# Side-chain swaps in a nanobody against interleukin-2

The target is interleukin-2 from Aotus nigriceps: APTSSSTKKTQLQLEHLLLDLQMLLNGINNYKNPKLTRMLTFKFYMPKKATELKHLQCLEEELKPLEEVLNLAQSKNFHLRDTRDIISNINVLVLELKGSETTFTCEYDDDTATIIEFLNGWITFCQSIISTLT

Starting nanobody, numbered sequentially along the chain: EVQLVESGGGVVQPGGSLRLSCAASGFTFSSYSMYWYRQAAGIERELIAAISSLGVTKYVDSVKGRFTISRDNSENTMYLQMNSLRAEDTGLYYCATLVKTASGYYEPYWGQGTLVTVSS

A model of the two together, with the target as the first chain:
């Protein structure tokens, strides 16, 4: 059935998104000098509610800030290999997963998050949605 | 008490093969993604392969077609089959994971590493 095939495709896309987010988090945790401390001062916004695929709009809107912070970590002595490619893959996956709806407006929590909290939040989101599909 | 223990490293000639193992304990292995990193002298650890809980794999370009990551959830073990080894594959190979702890956050855990030397 179309629903079963669509659900399997969505699950695979979420697994890829989850893996990409985890690769970024692992790369950041591999970074152990003052630049990690500097990265933690940057603020990210998390949605008030993230329970459905459409809420990935809120992740999409933060991808440019995410790339900018990760680019600051790119130095002669620190390298997140394939960071640019990973962000590009995340962007493609998010666009596909959130759907073609043009009317959703993301509502952000007043409290900001560090890059670690931000990535953890979206990893948790992916796992939560995957569990509902299986 | 998450523990990751790598094994299978050694000295091989170019073109040779090795199979690395990562024995995991202290968490529900089947629920988490697993990673192989390597560290050559003078550079930081780099991700080389990843495998999700459902078996989705990713590789960096330099190892595609030569390395195969796999997992056996019944044995709590991840593997890296390395074929057609080259001198530039020499390095310390680490397994890694992110486990959600009581804090509610995913925390990184690393093994001690196993040394792979490719030399004639």
């Amino acid at each position: 059935a179309p629903t079963s095939s669509s659900t399997k495709k969505t699950q695979l896309q979420l697994e890829h998104l989850l893996l990409d987010l985890q690769m970024l988090l692992n790369g950041i945790n591999n970074y152990k000098n003052p630049k990690l401390t500097r990265m933690l001062t940057f603020k990210f916004y998390m949605p008030k509610k993230a329970t459905e695929l459409k809420h990935l709009q809120c992740l999409e809107e933060e991808l440019k800030p995410l790339e900018e912070v990760l680019n600051l970590a790119q130095s002669k002595n620190f390298h997140l290999r394939d960071t640019r490619d990973i962000i590009s893959n995340i962007n493609v996956l998010v666009l596909e997963l959130k759907g073609s709806e043009t009317t959703f407006t993301c509502e952000y929590d007043d409290d900001t998050a560090t890059i670690i909290e931000f990535l953890n939040g979206w990893i948790t989101f992916c796992q939560s949605i995957i569990s509902t599909l299986t | 008490e998450v523990q990751l223990v790598e094994s299978g490293g050694g000295v091989v000639q170019p073109g040779g093969s090795l199979r690395l193992s990562c024995a995991a304990s202290g968490f529900t292995f089947s629920s988490y993604s697993m990673y192989w990193y390597r560290q050559a002298a003078g550079i930081e650890r780099e991700l080389i392969a990843a495998i999700s809980s459902l078996g989705v794999t990713k590789y960096v370009d330099s190892v595609k077609g030569r390395f195969t990551i796999s997992r056996d959830n019944s044995e709590n073990t991840m593997y890296l089959q390395m074929n057609s080894l080259r001198a530039e594959d020499t390095g310390l190979y680490y397994c890694a994971t992110l486990v959600k702890t009581a804090s509610g956050y995913y925390e990184p855990y690393w093994g001690q590493g196993t040394l792979v030397t490719v030399s004639s």

All structures and binding effects here are computed predictions, not experimental measurements.

## Trial 1: L54T/Y106S

What happens when binder L54 in CDR2 and Y106 in CDR3 both become small and polar?

Result: L54T/Y106S is predicted to bind more weakly, so the starting design remains the parent sequence, the best so far. L54 lies against target Q11 and E15, while Y106 touches target I123 and hydrogen-bonds to Q127 and, through its backbone, N120. The variant has no reliable pose, and neither swap can be blamed separately.

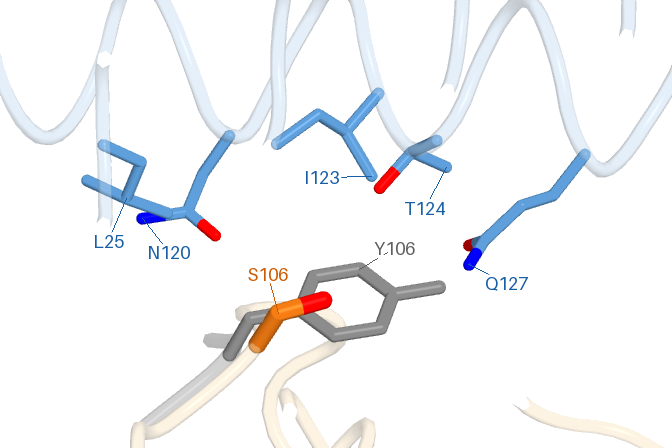
Y106S near target N120, I123 and Q127, with the old side chain gray, the new one orange and target residues blue. Here and below, any dashes link polar atoms that lie close in one sampled model; the text counts only contacts that most of the models share.

## Trial 2: Y105Q

How does glutamine compare with tyrosine at CDR3 position 105?

Result: Y105Q scores level with the parent sequence and is not kept. The tyrosine rests on target E117 and N120. Glutamine's placement is uncertain, but the tie suggests that the ring contributes little.

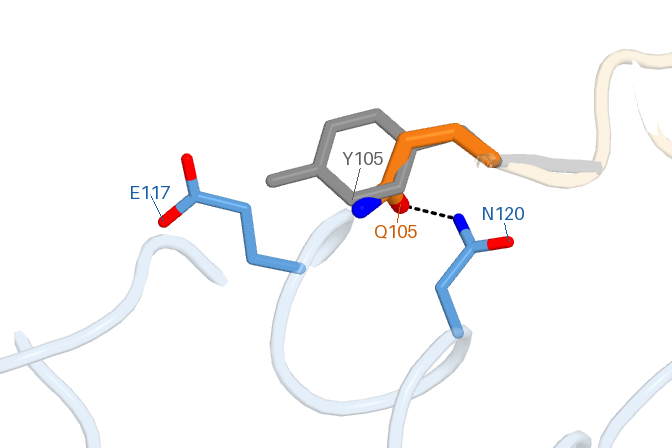
Y105Q beside target E117 and N120.

## Trial 3: S52Y

What does an aromatic ring do at CDR2 position 52?

Result: S52Y underperforms in silico and is dropped. Serine hydrogen-bonds to target E15, and the much larger tyrosine yields no dependable pose. There may be room here only for a short side chain.

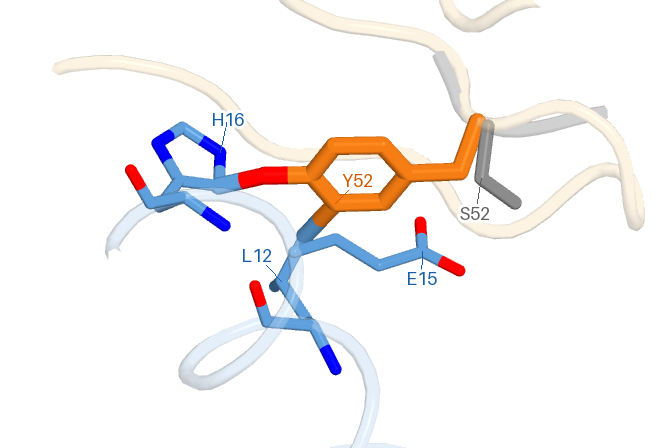
S52Y near target L12, E15 and H16, with the old binder overlaid on the new pose.

## Trial 4: Y106M

How does flexible methionine fare at CDR3 position 106?

Result: Y106M comes out about even in the prediction, and the parent sequence stays. Methionine keeps the backbone hydrogen bond to target N120 and the contact with I123, but loses Q127. Among other shifts, binder Y37 gains a hydrogen bond to target N26, so gains and losses may cancel.

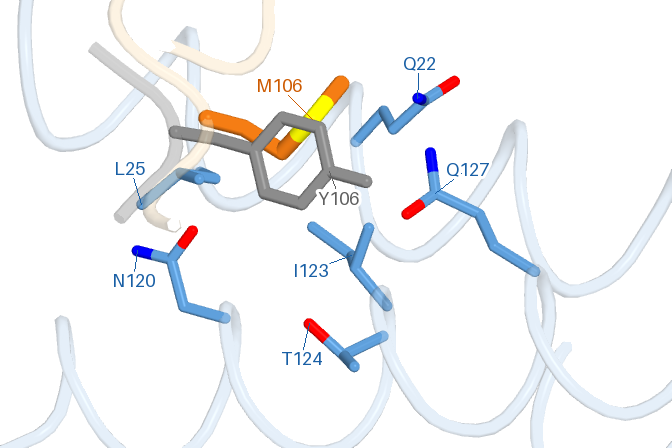
Y106M among target N120, I123, T124 and Q127.

## Trial 5: T97N

What follows from asparagine at CDR3 position 97?

Result: T97N makes no clear predicted difference and is set aside. Threonine only grazes target N26, and asparagine finds no lasting partner. New contacts elsewhere, including a hydrogen bond from binder S53 to target E15, bring no evident benefit.

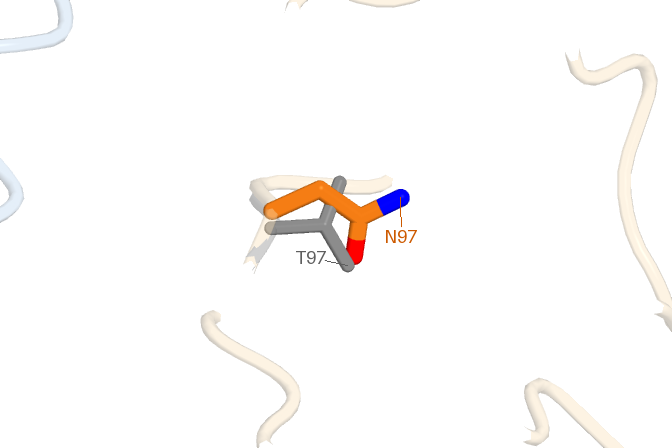
T97N, with no target residue near enough to draw.

## Trial 6: A50W/L54Q

How does CDR2 respond to tryptophan at 50 and glutamine at 54?

Result: A50W/L54Q scores below the parent sequence and is dropped. A50 sits against target L19, and L54 against Q11 and E15. The variant cannot be placed confidently. Tryptophan may overfill alanine's space, though the pairing leaves that unproven.

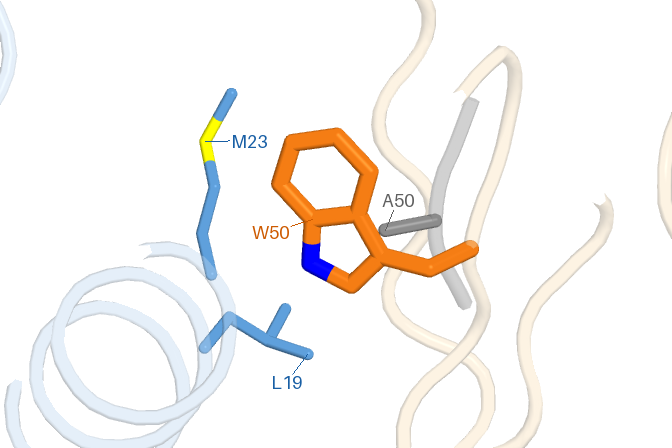
A50W beside target L19 and M23.

## Trial 7: Y106I

What about branched isoleucine at CDR3 position 106?

Result: Y106I probably underperforms in silico and is not kept. No trustworthy pose shows whether tyrosine's contacts with target N120, I123 and Q127 survive. Since methionine is tolerated, the difficulty may be branching near the backbone more than loss of the ring.

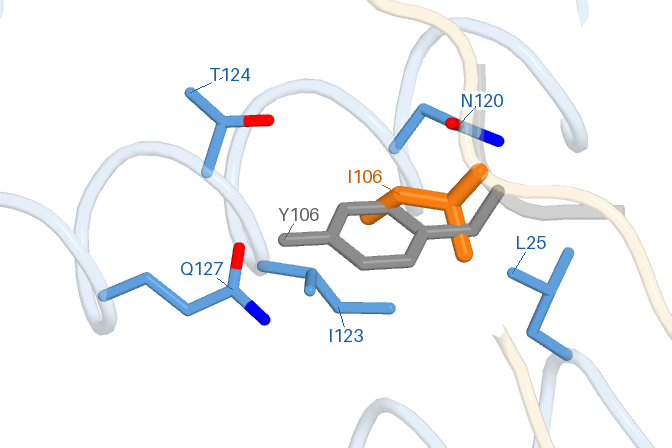
Y106I near target N120, I123 and Q127.

## Trial 8: Y105G

What if CDR3 position 105 has no side chain?

Result: Y105G scores about the same as the parent sequence, which stays. The pose is uncertain, but glycine cannot reproduce the ring's packing against target E117 and N120. As with glutamine, that contact appears dispensable.

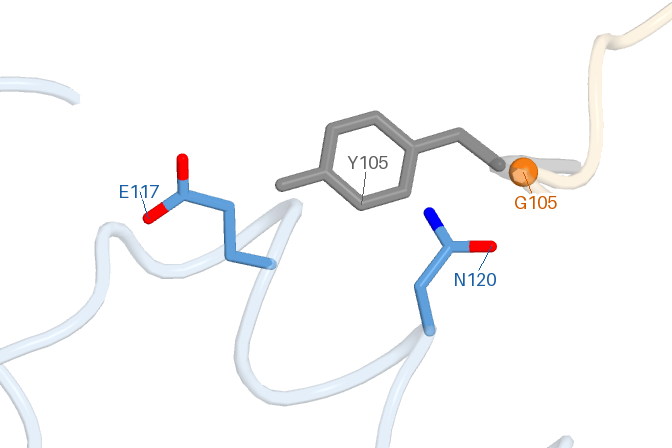
Y105G beside target E117 and N120.

## Trial 9: K58S/Y105T

How do small hydroxyl side chains fare at CDR2 position 58 and CDR3 position 105?

Result: K58S/Y105T comes out behind in the prediction and is dropped. K58 forms a salt bridge with target D20 and lies along H16, L19 and M23. The variant has no settled pose. Given the tolerance at 105, losing lysine is the likelier cause, although this trial does not isolate it.

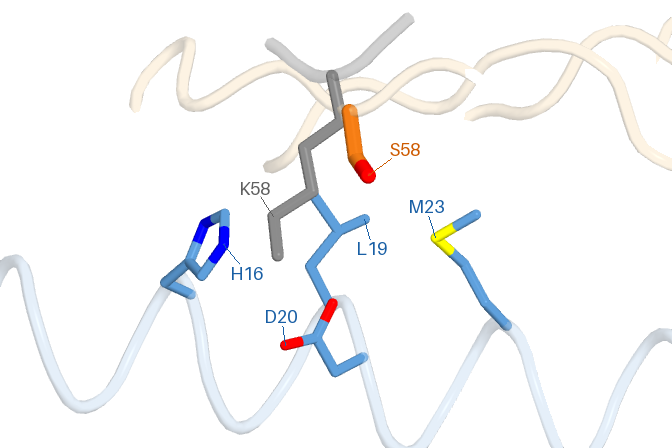
K58S near target H16, L19, D20 and M23.

## Trial 10: A50Q/Y105D

What do glutamine at CDR2 position 50 and aspartate at CDR3 position 105 do together?

Result: A50Q/Y105D is expected to hurt binding and is not kept. Its contacts cannot be read reliably. In the parent's arrangement, polar glutamine would meet the target's hydrophobic L19, and aspartate would approach the target's like-charged E117. Either could be unfavorable.

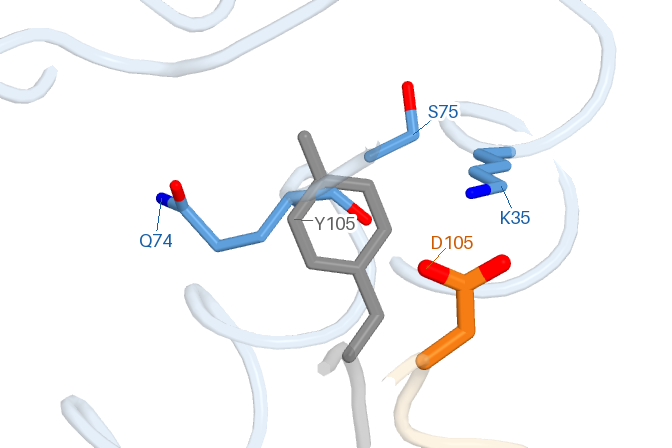
Y105D with target K35, Q74 and S75, the old binder overlaid on the new pose.

## Trial 11: L54R

What does a positive charge do at CDR2 position 54?

Result: L54R is predicted to bind more tightly and becomes the parent sequence. Leucine touches target Q11 and E15. Arginine gives up Q11 but stays against E15 and adds a salt bridge to it. Pairing with that acidic side chain plausibly explains the gain.

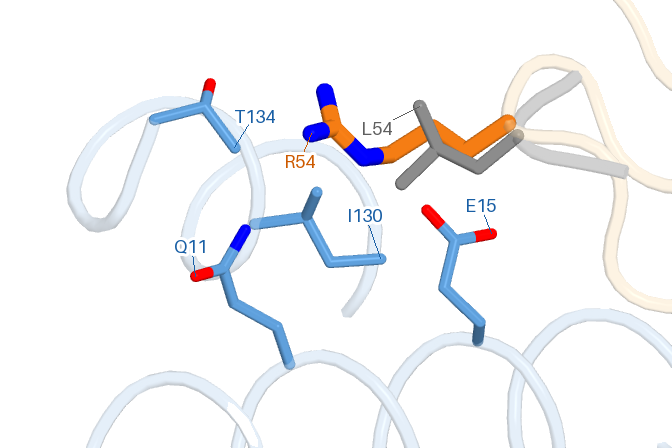
L54R near target Q11, E15 and I130.

## Trial 12: Y35A/L98F

What happens when CDR1 position 35 loses a ring and CDR3 position 98 gains one?

Result: Y35A/L98F probably comes out behind in the prediction and is dropped. Y35 hydrogen-bonds to target Q22 and touches Q22 and N26, whereas alanine makes no lasting contact. Phenylalanine meets the same target residues as leucine: Q22, L25 and N26. The loss at 35 may therefore go unrepaid, despite new framework contacts.

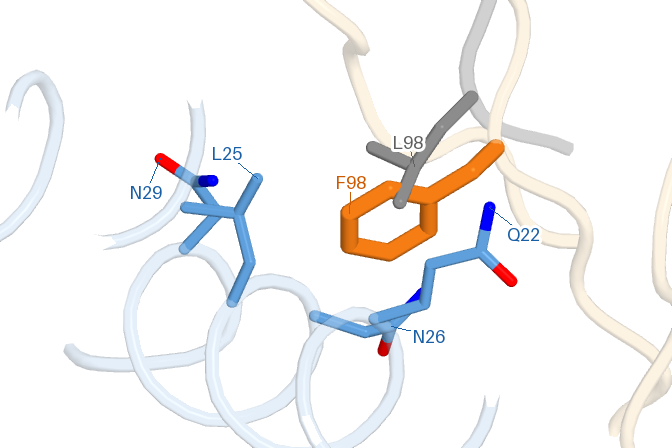
L98F among target Q22, L25, N26 and N29.

## Trial 13: R54A

How does alanine compare with arginine at binder position 54?

Result: R54A probably scores below the parent sequence, so arginine stays. Alanine still touches target E15 but cannot form the salt bridge. Binder Y35 and Y37 also lose their packing against target N26, and binder K58 against M23. The outcome fits a useful role for the charge pair.

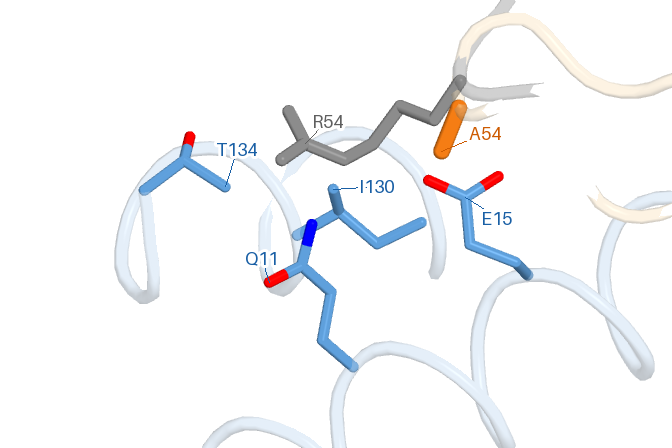
R54A near target Q11, E15 and I130.

## Trial 14: S52N

What does exchanging serine for asparagine do at CDR2 position 52?

Result: S52N is predicted to bind far more weakly and is dropped. In this parent, serine hydrogen-bonds to target E15 and nestles against L19. Asparagine, like tyrosine, gives no reliable pose, suggesting that even modest extra bulk fits poorly.

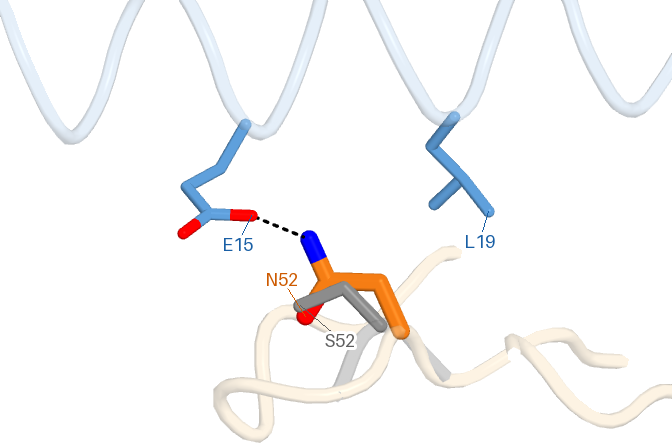
S52N beside target E15 and L19.

## Trial 15: Y35H/R54Y

How do histidine at CDR1 position 35 and tyrosine at CDR2 position 54 fare together?

Result: Y35H/R54Y outperforms the parent sequence by a wide margin in silico and replaces it. Histidine loses the hydrogen bond to target Q22 but touches M23 as well as Q22 and N26. Y54 trades the salt bridge for packing that spans target E15 and I130. Binder Y37, R45 and K58 gain hydrogen bonds to target N26, N30 and H16, respectively. A better overall fit may outweigh the lost bonds, but the credit belongs to the pair.

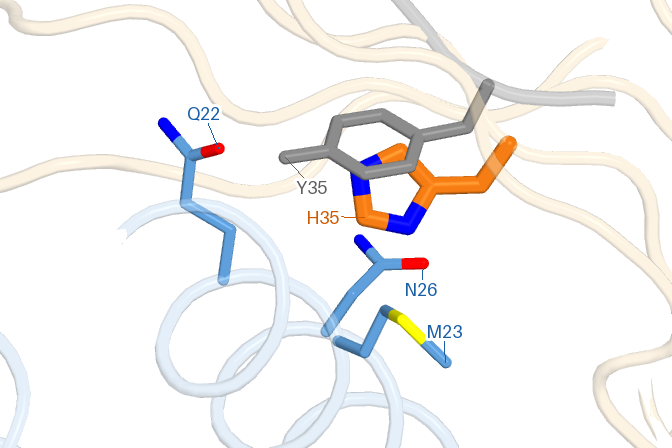
Y35H beside target Q22, M23 and N26.

## Trial 16: K58T

What follows from threonine at CDR2 position 58?

Result: K58T scores far below the parent sequence and is dropped. Lysine stretches across target L19 and M23, hydrogen-bonds to H16 and pairs with D20. Threonine leaves the pose unresolved. This single swap suggests that lysine's reach, charge or both matter greatly.

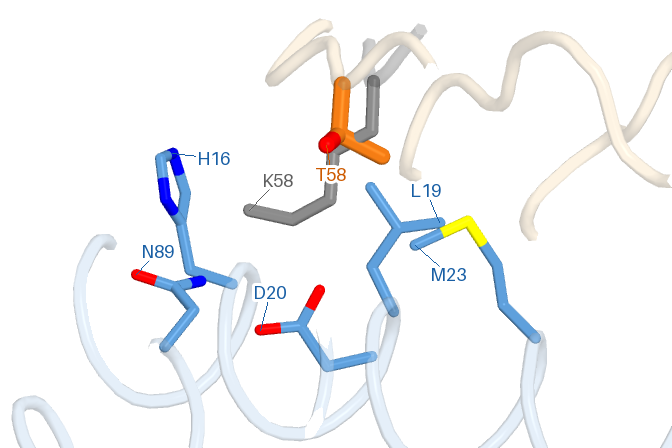
K58T near target H16, L19, D20 and M23.

## Trial 17: S33N

How does asparagine fare at CDR1 position 33?

Result: S33N comes out far behind in the prediction and is not kept. Asparagine retains serine's hydrogen bond to target Q22 and adds packing against L19 and Q22. Amid other shifts, binder Y37 loses its bond to target N26, and binder S52 its contact with L19. These mixed changes do not readily explain so large a drop.

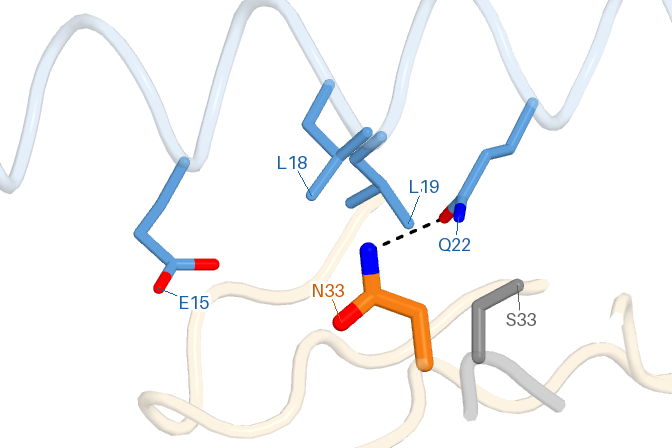
S33N among target E15, L18, L19 and Q22.

## Trial 18: Y54L

What happens when binder position 54 returns to leucine while H35 remains?

Result: Y54L is predicted to bind more weakly, so tyrosine stays. Leucine touches target E15 but misses I130, and the bond between binder Y37 and target N26 disappears as the framework contacts shift. Tyrosine thus has its own advantage over leucine, plausibly its longer reach.

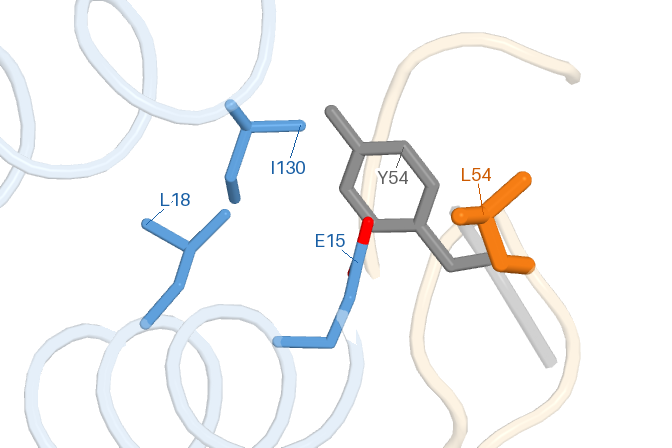
Y54L near target E15, L18 and I130.

## Trial 19: P108S

What does serine do in place of proline at CDR3 position 108?

Result: P108S is expected to help binding and is carried forward. Proline only rests against target N29. Serine keeps that contact and hydrogen-bonds to both N26 and N29, while binder W110 settles against N26. These gains appear to outweigh losses that include the bond from binder S33 to target Q22.

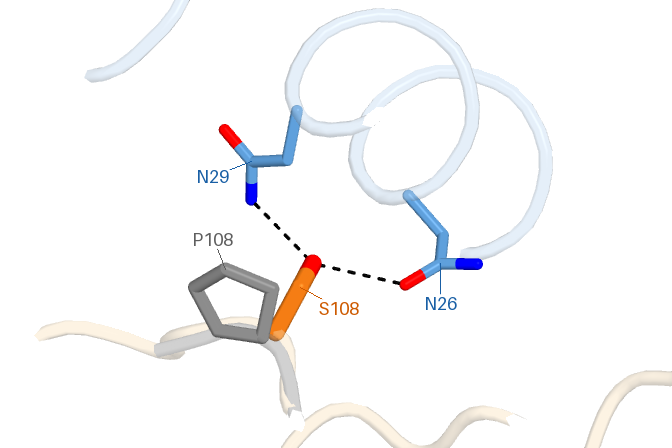
P108S beside target N26 and N29.

## The final design: Y35H/L54Y/P108S

The best design overall carries Y35H/L54Y/P108S and is predicted to bind far more tightly than the starting nanobody, with a confidently modelled interface.

Final sequence: EVQLVESGGGVVQPGGSLRLSCAASGFTFSSYSMHWYRQAAGIERELIAAISSYGVTKYVDSVKGRFTISRDNSENTMYLQMNSLRAEDTGLYYCATLVKTASGYYESYWGQGTLVTVSS

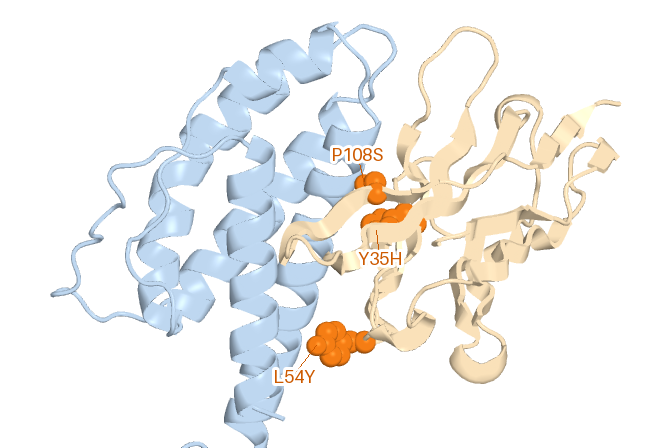
The whole final complex, with the target pale blue, the binder pale orange and the Y35H/L54Y/P108S side chains as orange spheres.

## What does this target want from a binder?

The predictions favor a binder that follows the target's helical stretch from E15 to N30. In CDR2, they favor lysine at 58, pairing with target D20 and covering L19 and M23, and a small serine at 52 beside L19. Position 54 rewards reach: arginine improves on leucine, and the best design uses tyrosine against target E15, L18 and I130.

Farther along the helix, they favor histidine at binder position 35 in combination with Y54, serine at 33, and a serine at 108 that hydrogen-bonds to target N26 and N29. Binder L98 and framework Y37 and R45 add contacts there, though none is tested alone. Binder position 106 accepts tyrosine or methionine against target I123, while 105 tolerates glutamine or even glycine.

The predictions argue against enlarging binder S33 or S52, replacing K58 with a short neutral residue, and probably placing isoleucine at 106. Larger residues at 50 and alanine at 35 also look unpromising, though that evidence comes only from paired swaps.